# Mutating a nanobody against a thiol:disulfide interchange protein

The target was a thiol:disulfide interchange protein from Gammaproteobacteria, a member of a class that helps form or rearrange disulfide bonds.

Target sequence: MSPLNTGAYRLAAGLLLILALALPAHAQQQTMDGDAIWQTLEDSNWVQDGADDADRIIYTFTDPNCPYCDQFREQAAPWIEAGRVQLRHIMVGIIKRSSTPKAATILGSEDPEAKLAENRKAYESGGIEPDEALVKEAEGQVRENNFLMRDLGARATPTTIYWDGNGELAAKQGAPRPREMPAIMGSQKPE

Starting nanobody (VHH): QVQLVESGGGLVQPGGSLRLSCVDSRSTISVTISNWYRQAPGKERELVAALFVTDRAKYADSVKGRFTISRDNAKNTVYLQMRDLKPEDTAVYYCNLLPPERLSSGPWGQGTQVTVSS

Its site comprised helix and loop residues within Q29–I37 and R150–R155, and strand residues within E168–Q173. Numbering is sequential along each chain and follows no antibody scheme.

All structures were computed, and each outcome came from comparing predicted interfaces rather than from measurement. Every variant was made from, and compared with, the best design so far, called the working design. The starting nanobody had no reliably modelled placement on the target.

## 1. R56Y and N96Y

R56Y in CDR2 and N96Y in CDR3 gave a predicted loss. Neither this variant nor its parent docked convincingly, so contacts could not explain the difference. The starting sequence remained the working design.

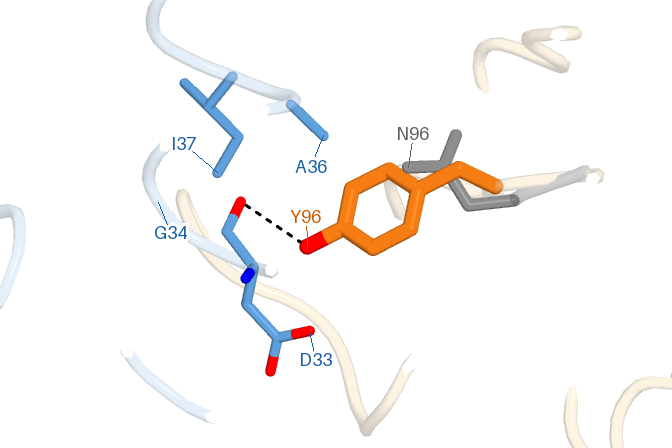
N96Y near target D33, G34, A36 and I37, with the old binder laid onto the new pose (old side chain gray, new orange, target residues blue). The close-ups each come from a single predicted structure, whose polar contacts are dashed; only those that persist from model to model count as bonds in the text.

## 2. P100I and S105H

With P100I and S105H, both in CDR3, the variant was superior by the score. A credible complex now emerged: binder I100 rested against target L152 and G153, while binder H105 lay against target D33 and hydrogen-bonded to it through backbone. Replacing proline may have freed the loop while supplying a nonpolar side chain suited to leucine, although the two effects were not separated. Both mutations were carried forward.

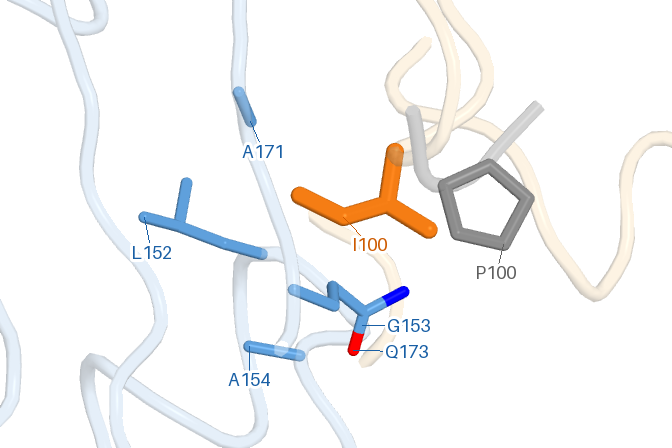
P100I with target L152, G153, A154, A171 and Q173.

## 3. S34N, F52W and V53L

A predicted loss followed S34N in CDR1 with F52W and V53L in CDR2. Binder position 34 had no persistent contact in either form. W52 added target T40 to the D151 and L152 contacts of phenylalanine. L53 kept valine's backbone hydrogen bond with target D151 but no longer touched G153, and binder H105 stopped packing against target D33. The larger ring's added contact evidently did not offset the other changes, and the working design stood.

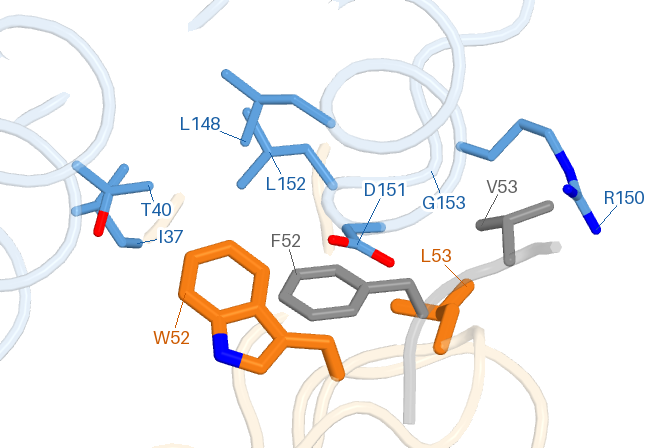
F52W and V53L with target T40, D151, L152, G153 and nearby residues.

## 4. V53L, R56Q and S104P

Combining V53L and R56Q in CDR2 with S104P in CDR3 produced a large predicted loss. The binder could no longer be placed reliably. Its V53 and R56 had both engaged target D151, the latter through a salt bridge that neutral glutamine cannot form. Proline may also have constrained the loop where binder S104 had met target E168.

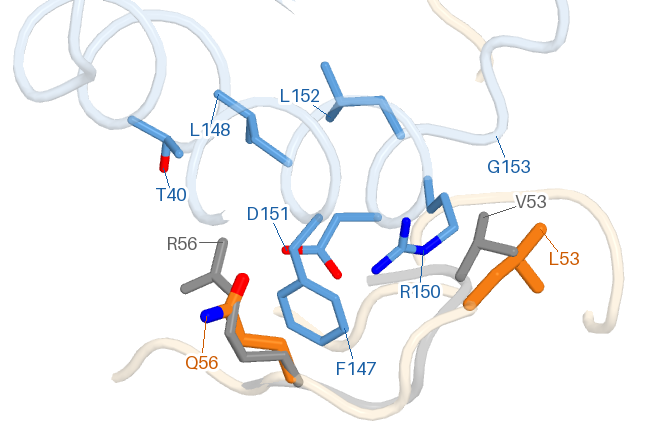
V53L and R56Q laid onto the earlier design's pose, near target R150, D151, L152 and G153.

## 5. L98R and L103R

The CDR3 mutations L98R and L103R were far inferior by the score, leaving no dependable complex. Binder L98 had touched target D33, and L103 had sat among target I37, I161 and L169. Burying a charge in that nonpolar cluster was probably costly, and any attraction between R98 and the aspartate did not rescue the variant.

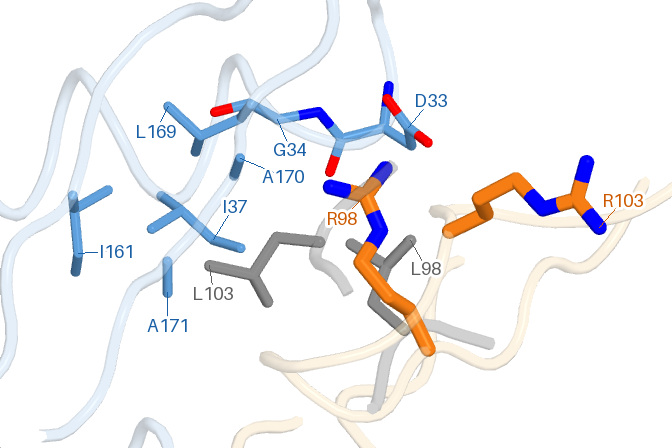
L103R and L98R laid onto the earlier design's pose, near target D33, I37, I161 and L169.

## 6. F52I and L98F

F52I in CDR2 together with L98F in CDR3 brought a large predicted loss. With the binding geometry now uncertain, neither binder F52's contacts with target D151 and L152 nor L98's with target D33 had a clear replacement. Both positions stayed hydrophobic, which suggested that shape mattered at one or both.

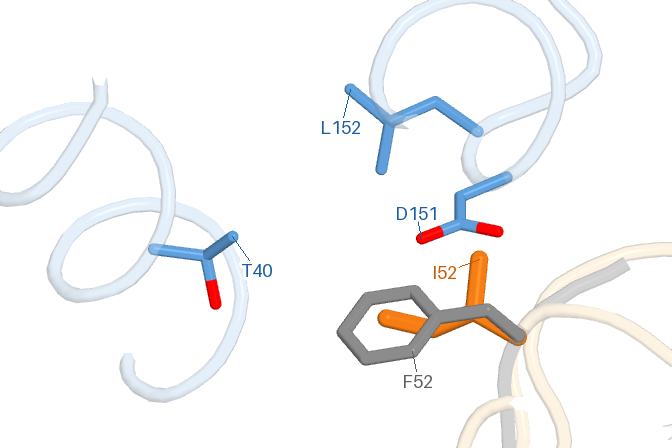
F52I laid onto the earlier design's pose, beside target T40, D151 and L152.

## 7. R56V and L98I

The variant carrying R56V in CDR2 and L98I in CDR3 was far inferior by the score and lacked a trustworthy placement. Valine removed the charge that had paired with target D151. Isoleucine kept leucine's size but branched closer to the backbone, which may have altered the fit against target D33.

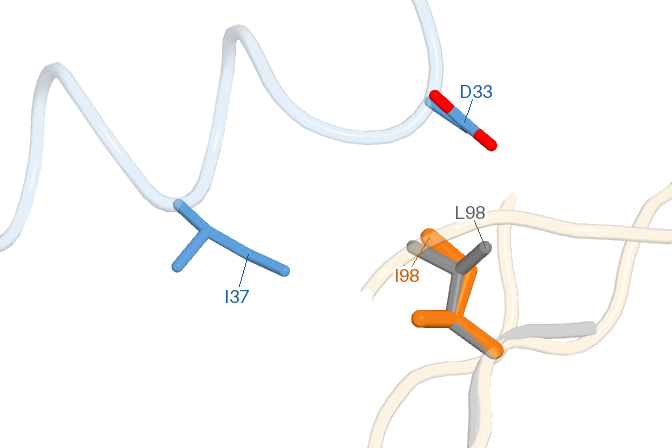
L98I laid onto the earlier design's pose, beside target D33 and I37.

## 8. I33L, L98D and H105R

A large predicted loss resulted from I33L in CDR1 with L98D and H105R in CDR3. No convincing complex remained. Binder I33 had contacted target I37 and L152, while binder L98 and H105 had both met target D33. An aspartate at 98 could have repelled that acidic residue, though the three mutations could not be disentangled.

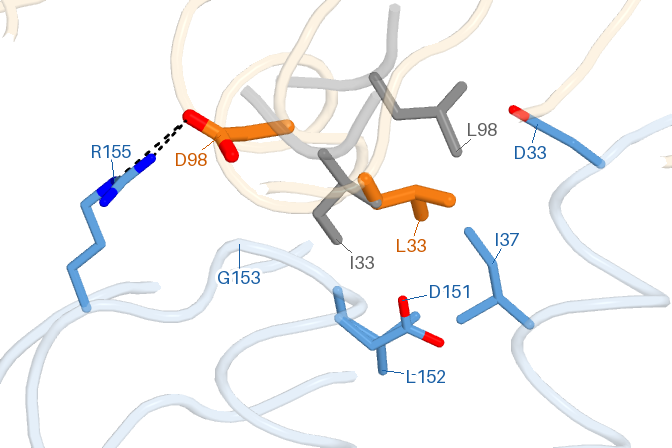
I33L and L98D with target D33, I37, L152 and nearby residues.

## 9. V53H and S104Y

V53H in CDR2 and S104Y in CDR3 amounted to a large predicted loss, with no reliable docking. Binder V53 had fitted against target D151 and G153, and S104 against target E168. Each small side chain became a ring, so crowding at either spot was plausible.

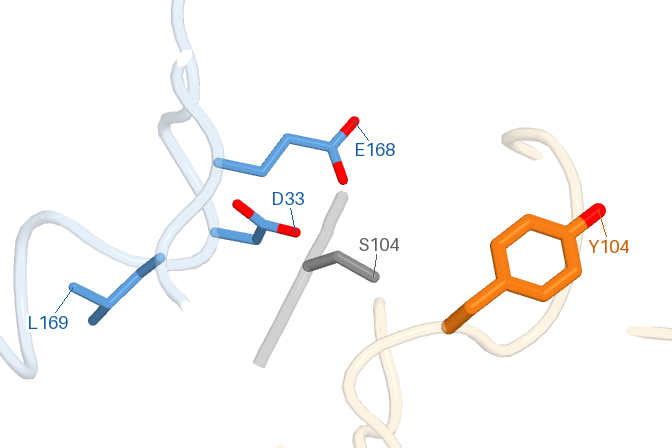
S104Y laid onto the earlier design's pose, near target D33, E168 and L169.

## 10. V53R, R56I and H105T

By the score, V53R and R56I in CDR2 with H105T in CDR3 were far inferior. The complex became uncertain, leaving no dependable counterpart to the contacts of binder V53 and R56 with target D151, or of H105 with target D33. An arginine at 53 apparently could not stand in for the one removed from 56.

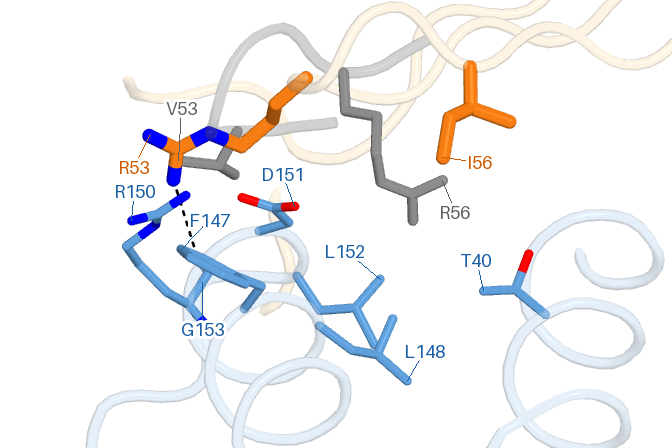
V53R and R56I with target R150, D151, L152, G153 and nearby residues.

## 11. R56S and E101D

Pairing R56S in CDR2 with E101D in CDR3 led to a large predicted loss and no credible placement. Binder E101 had only grazed target A171 and Q173, and aspartate preserved its charge. Removal of binder R56's salt bridge to target D151 was therefore the likelier cause. The working design was still variant 2.

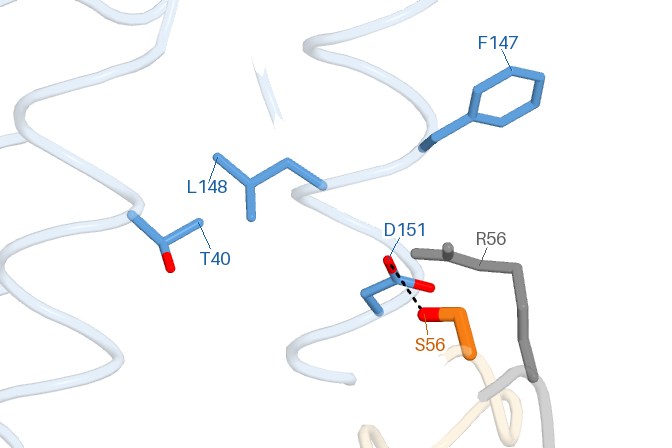
R56S with target T40, F147, L148 and D151.

## 12. F52L and L103W

F52L in CDR2 and L103W in CDR3 gave a predicted gain. Binder L52 kept target D151 but lost L152. W103 retained leucine's contacts with target I37, I161 and L169, added L152 and A171, and formed a backbone hydrogen bond with L169. The indole plausibly covered more of this nonpolar patch.

Elsewhere, binder N35 and framework L47 engaged target M32, and L47 bonded to the backbone of target Q30. Binder I100 lost its packing on target L152, as did H105 on target D33. Both mutations entered the working design.

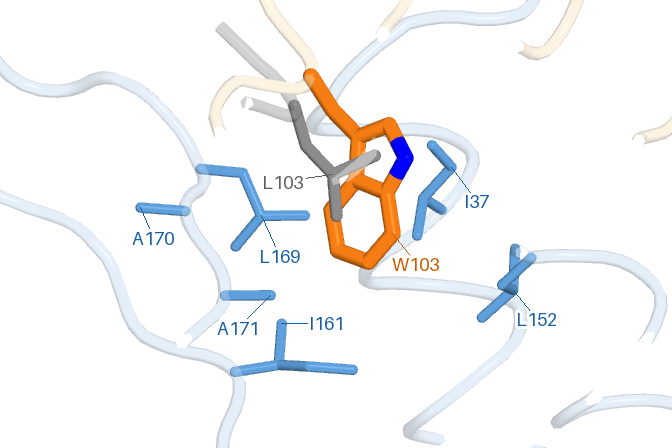
L103W with target I37, L152, I161, L169, A170 and A171.

## 13. L52W, V53L and W103L

L52W and V53L in CDR2 with W103L in CDR3 were far inferior by the score. Binder W52 reached target T40 and L152 as well as D151, but L53 lost valine's backbone bond to D151 and only skimmed R150, D151 and G153. Binder L103 kept target I37 and L169, including the backbone bond, while releasing L152, I161 and A171. Loosening in both loops may have outweighed new contacts from binder T32, I33 and Y37.

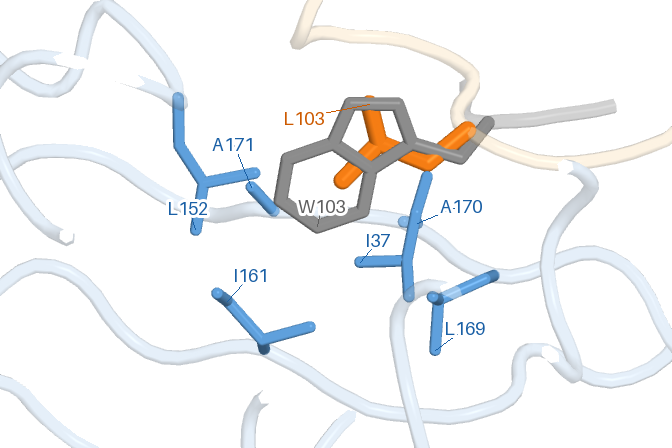
W103L with target I37, L152, I161, L169, A170 and A171.

## 14. L52F, R102E and S104T

L52F in CDR2 with R102E and S104T in CDR3 yielded a predicted loss. Binder F52 added target T40 and L152, but E102 lost arginine's salt bridge to target D164, and T104 lost serine's hydrogen bond to target E168. The binder shifted, and its N35 left target M32. Charge reversal beside two acidic target residues was a plausible cause, and variant 12 was retained.

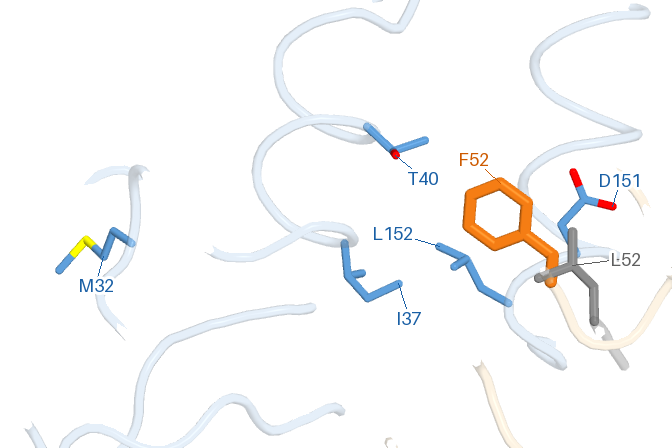
L52F with target M32, I37, T40, D151 and L152.

## 15. S34N, L52W and W103L

S34N in CDR1, L52W in CDR2 and W103L in CDR3 were together superior by the score. Binder N34, like serine, made no lasting contact. W52 added target M32 to D151, a suitable pairing of ring and methionine. L103 touched fewer residues than tryptophan but kept target I37 and L169 and made backbone bonds with both G34 and L169. Binder I100 regained target L152, and S104 bonded to the backbone of target L169, although binder L47 lost its bond to target Q30.

This became the working design. It differed from the inferior variant 3 only in having valine at 53, which isolated V53L as harmful in this background.

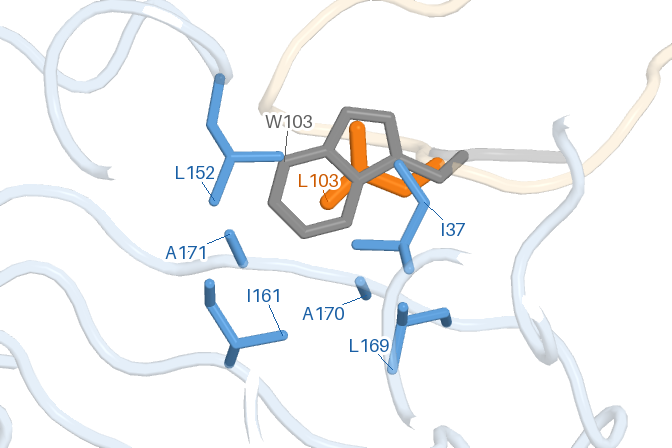
W103L with target I37, L152, I161, L169, A170 and A171.

## 16. V53L and D55G

The CDR2 mutations V53L and D55G caused a large predicted loss, and the binder no longer docked reliably. Binder V53 had bonded to the backbone of target D151 and touched D151, L152 and G153, whereas binder D55 had no lasting contact. Leucine probably fitted poorly, and glycine may have loosened the loop further.

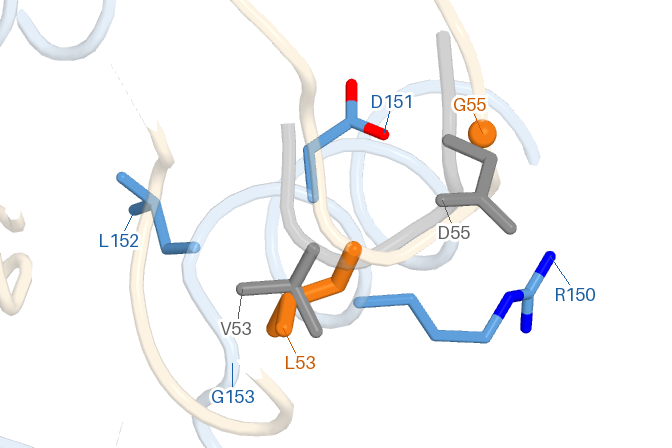
V53L and D55G laid onto the earlier design's pose, near target R150, D151, L152 and G153.

## 17. V53L, K58R and P99T

With V53L and K58R in CDR2 and P99T in CDR3, the variant was inferior by the score. Binder L53 still touched target D151 but lost the backbone bond, along with L152 and G153. R58 hydrogen-bonded to target T40, whereas lysine had reached the backbone of Q29. Binder position 99 stayed out of steady contact. The binder shifted, with its Y37 bonding to target D33 instead of M32, consistent with a weakened CDR2 anchor.

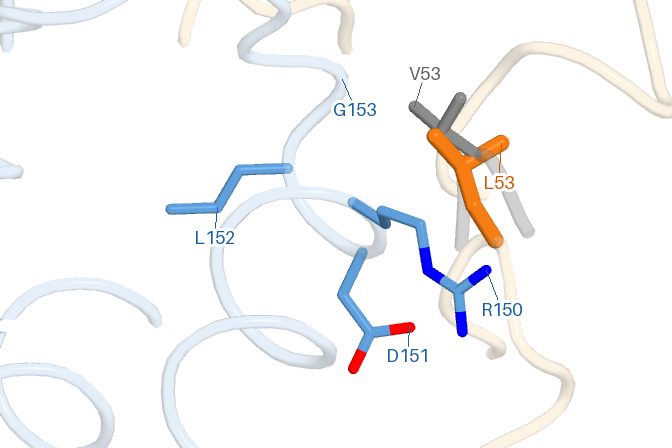
V53L with target R150, D151, L152 and G153.

## The best design and the target's preferences

Variant 15 was the best design, far superior to the start by the score and with a confidently predicted interface. Its net mutations were S34N, F52W, P100I and S105H.

Final sequence: QVQLVESGGGLVQPGGSLRLSCVDSRSTISVTINNWYRQAPGKERELVAALWVTDRAKYADSVKGRFTISRDNAKNTVYLQMRDLKPEDTAVYYCNLLPIERLSHGPWGQGTQVTVSS

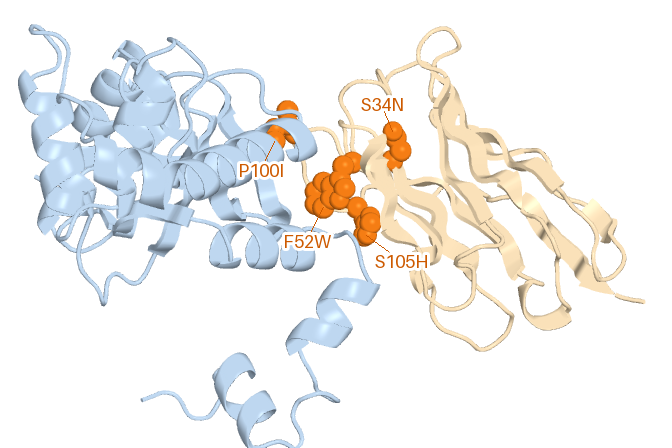
The final complex, with the target pale blue, the binder pale orange and side chains that differ from the start as orange spheres.

Around target D151, the predictions favored a compact valine at binder 53, making a backbone bond, a hydrogen-bonding threonine at 54 and a positively charged arginine at 56. Target M32 was enclosed by binder N35, L47, A50, W52 and L98, a largely nonpolar set, while binder Y37 bonded to its backbone.

In CDR3, the favored arrangement put isoleucine at 100 against target L152, A154, A171 and Q173, and a hydrophobic residue at 103 against target I37 and L169. Leucine and tryptophan each served there, depending on the accompanying mutations. Binder R102 and the small, polar S104 faced target E168, and H105 rested on target D33.

The predictions disfavored leucine at binder 53 most clearly. With less certainty, because the mutations came in combination, they also argued against other large residues at 53, replacing R56 or L98, an acid at 102, a charge at 103, and proline or bulk at 104.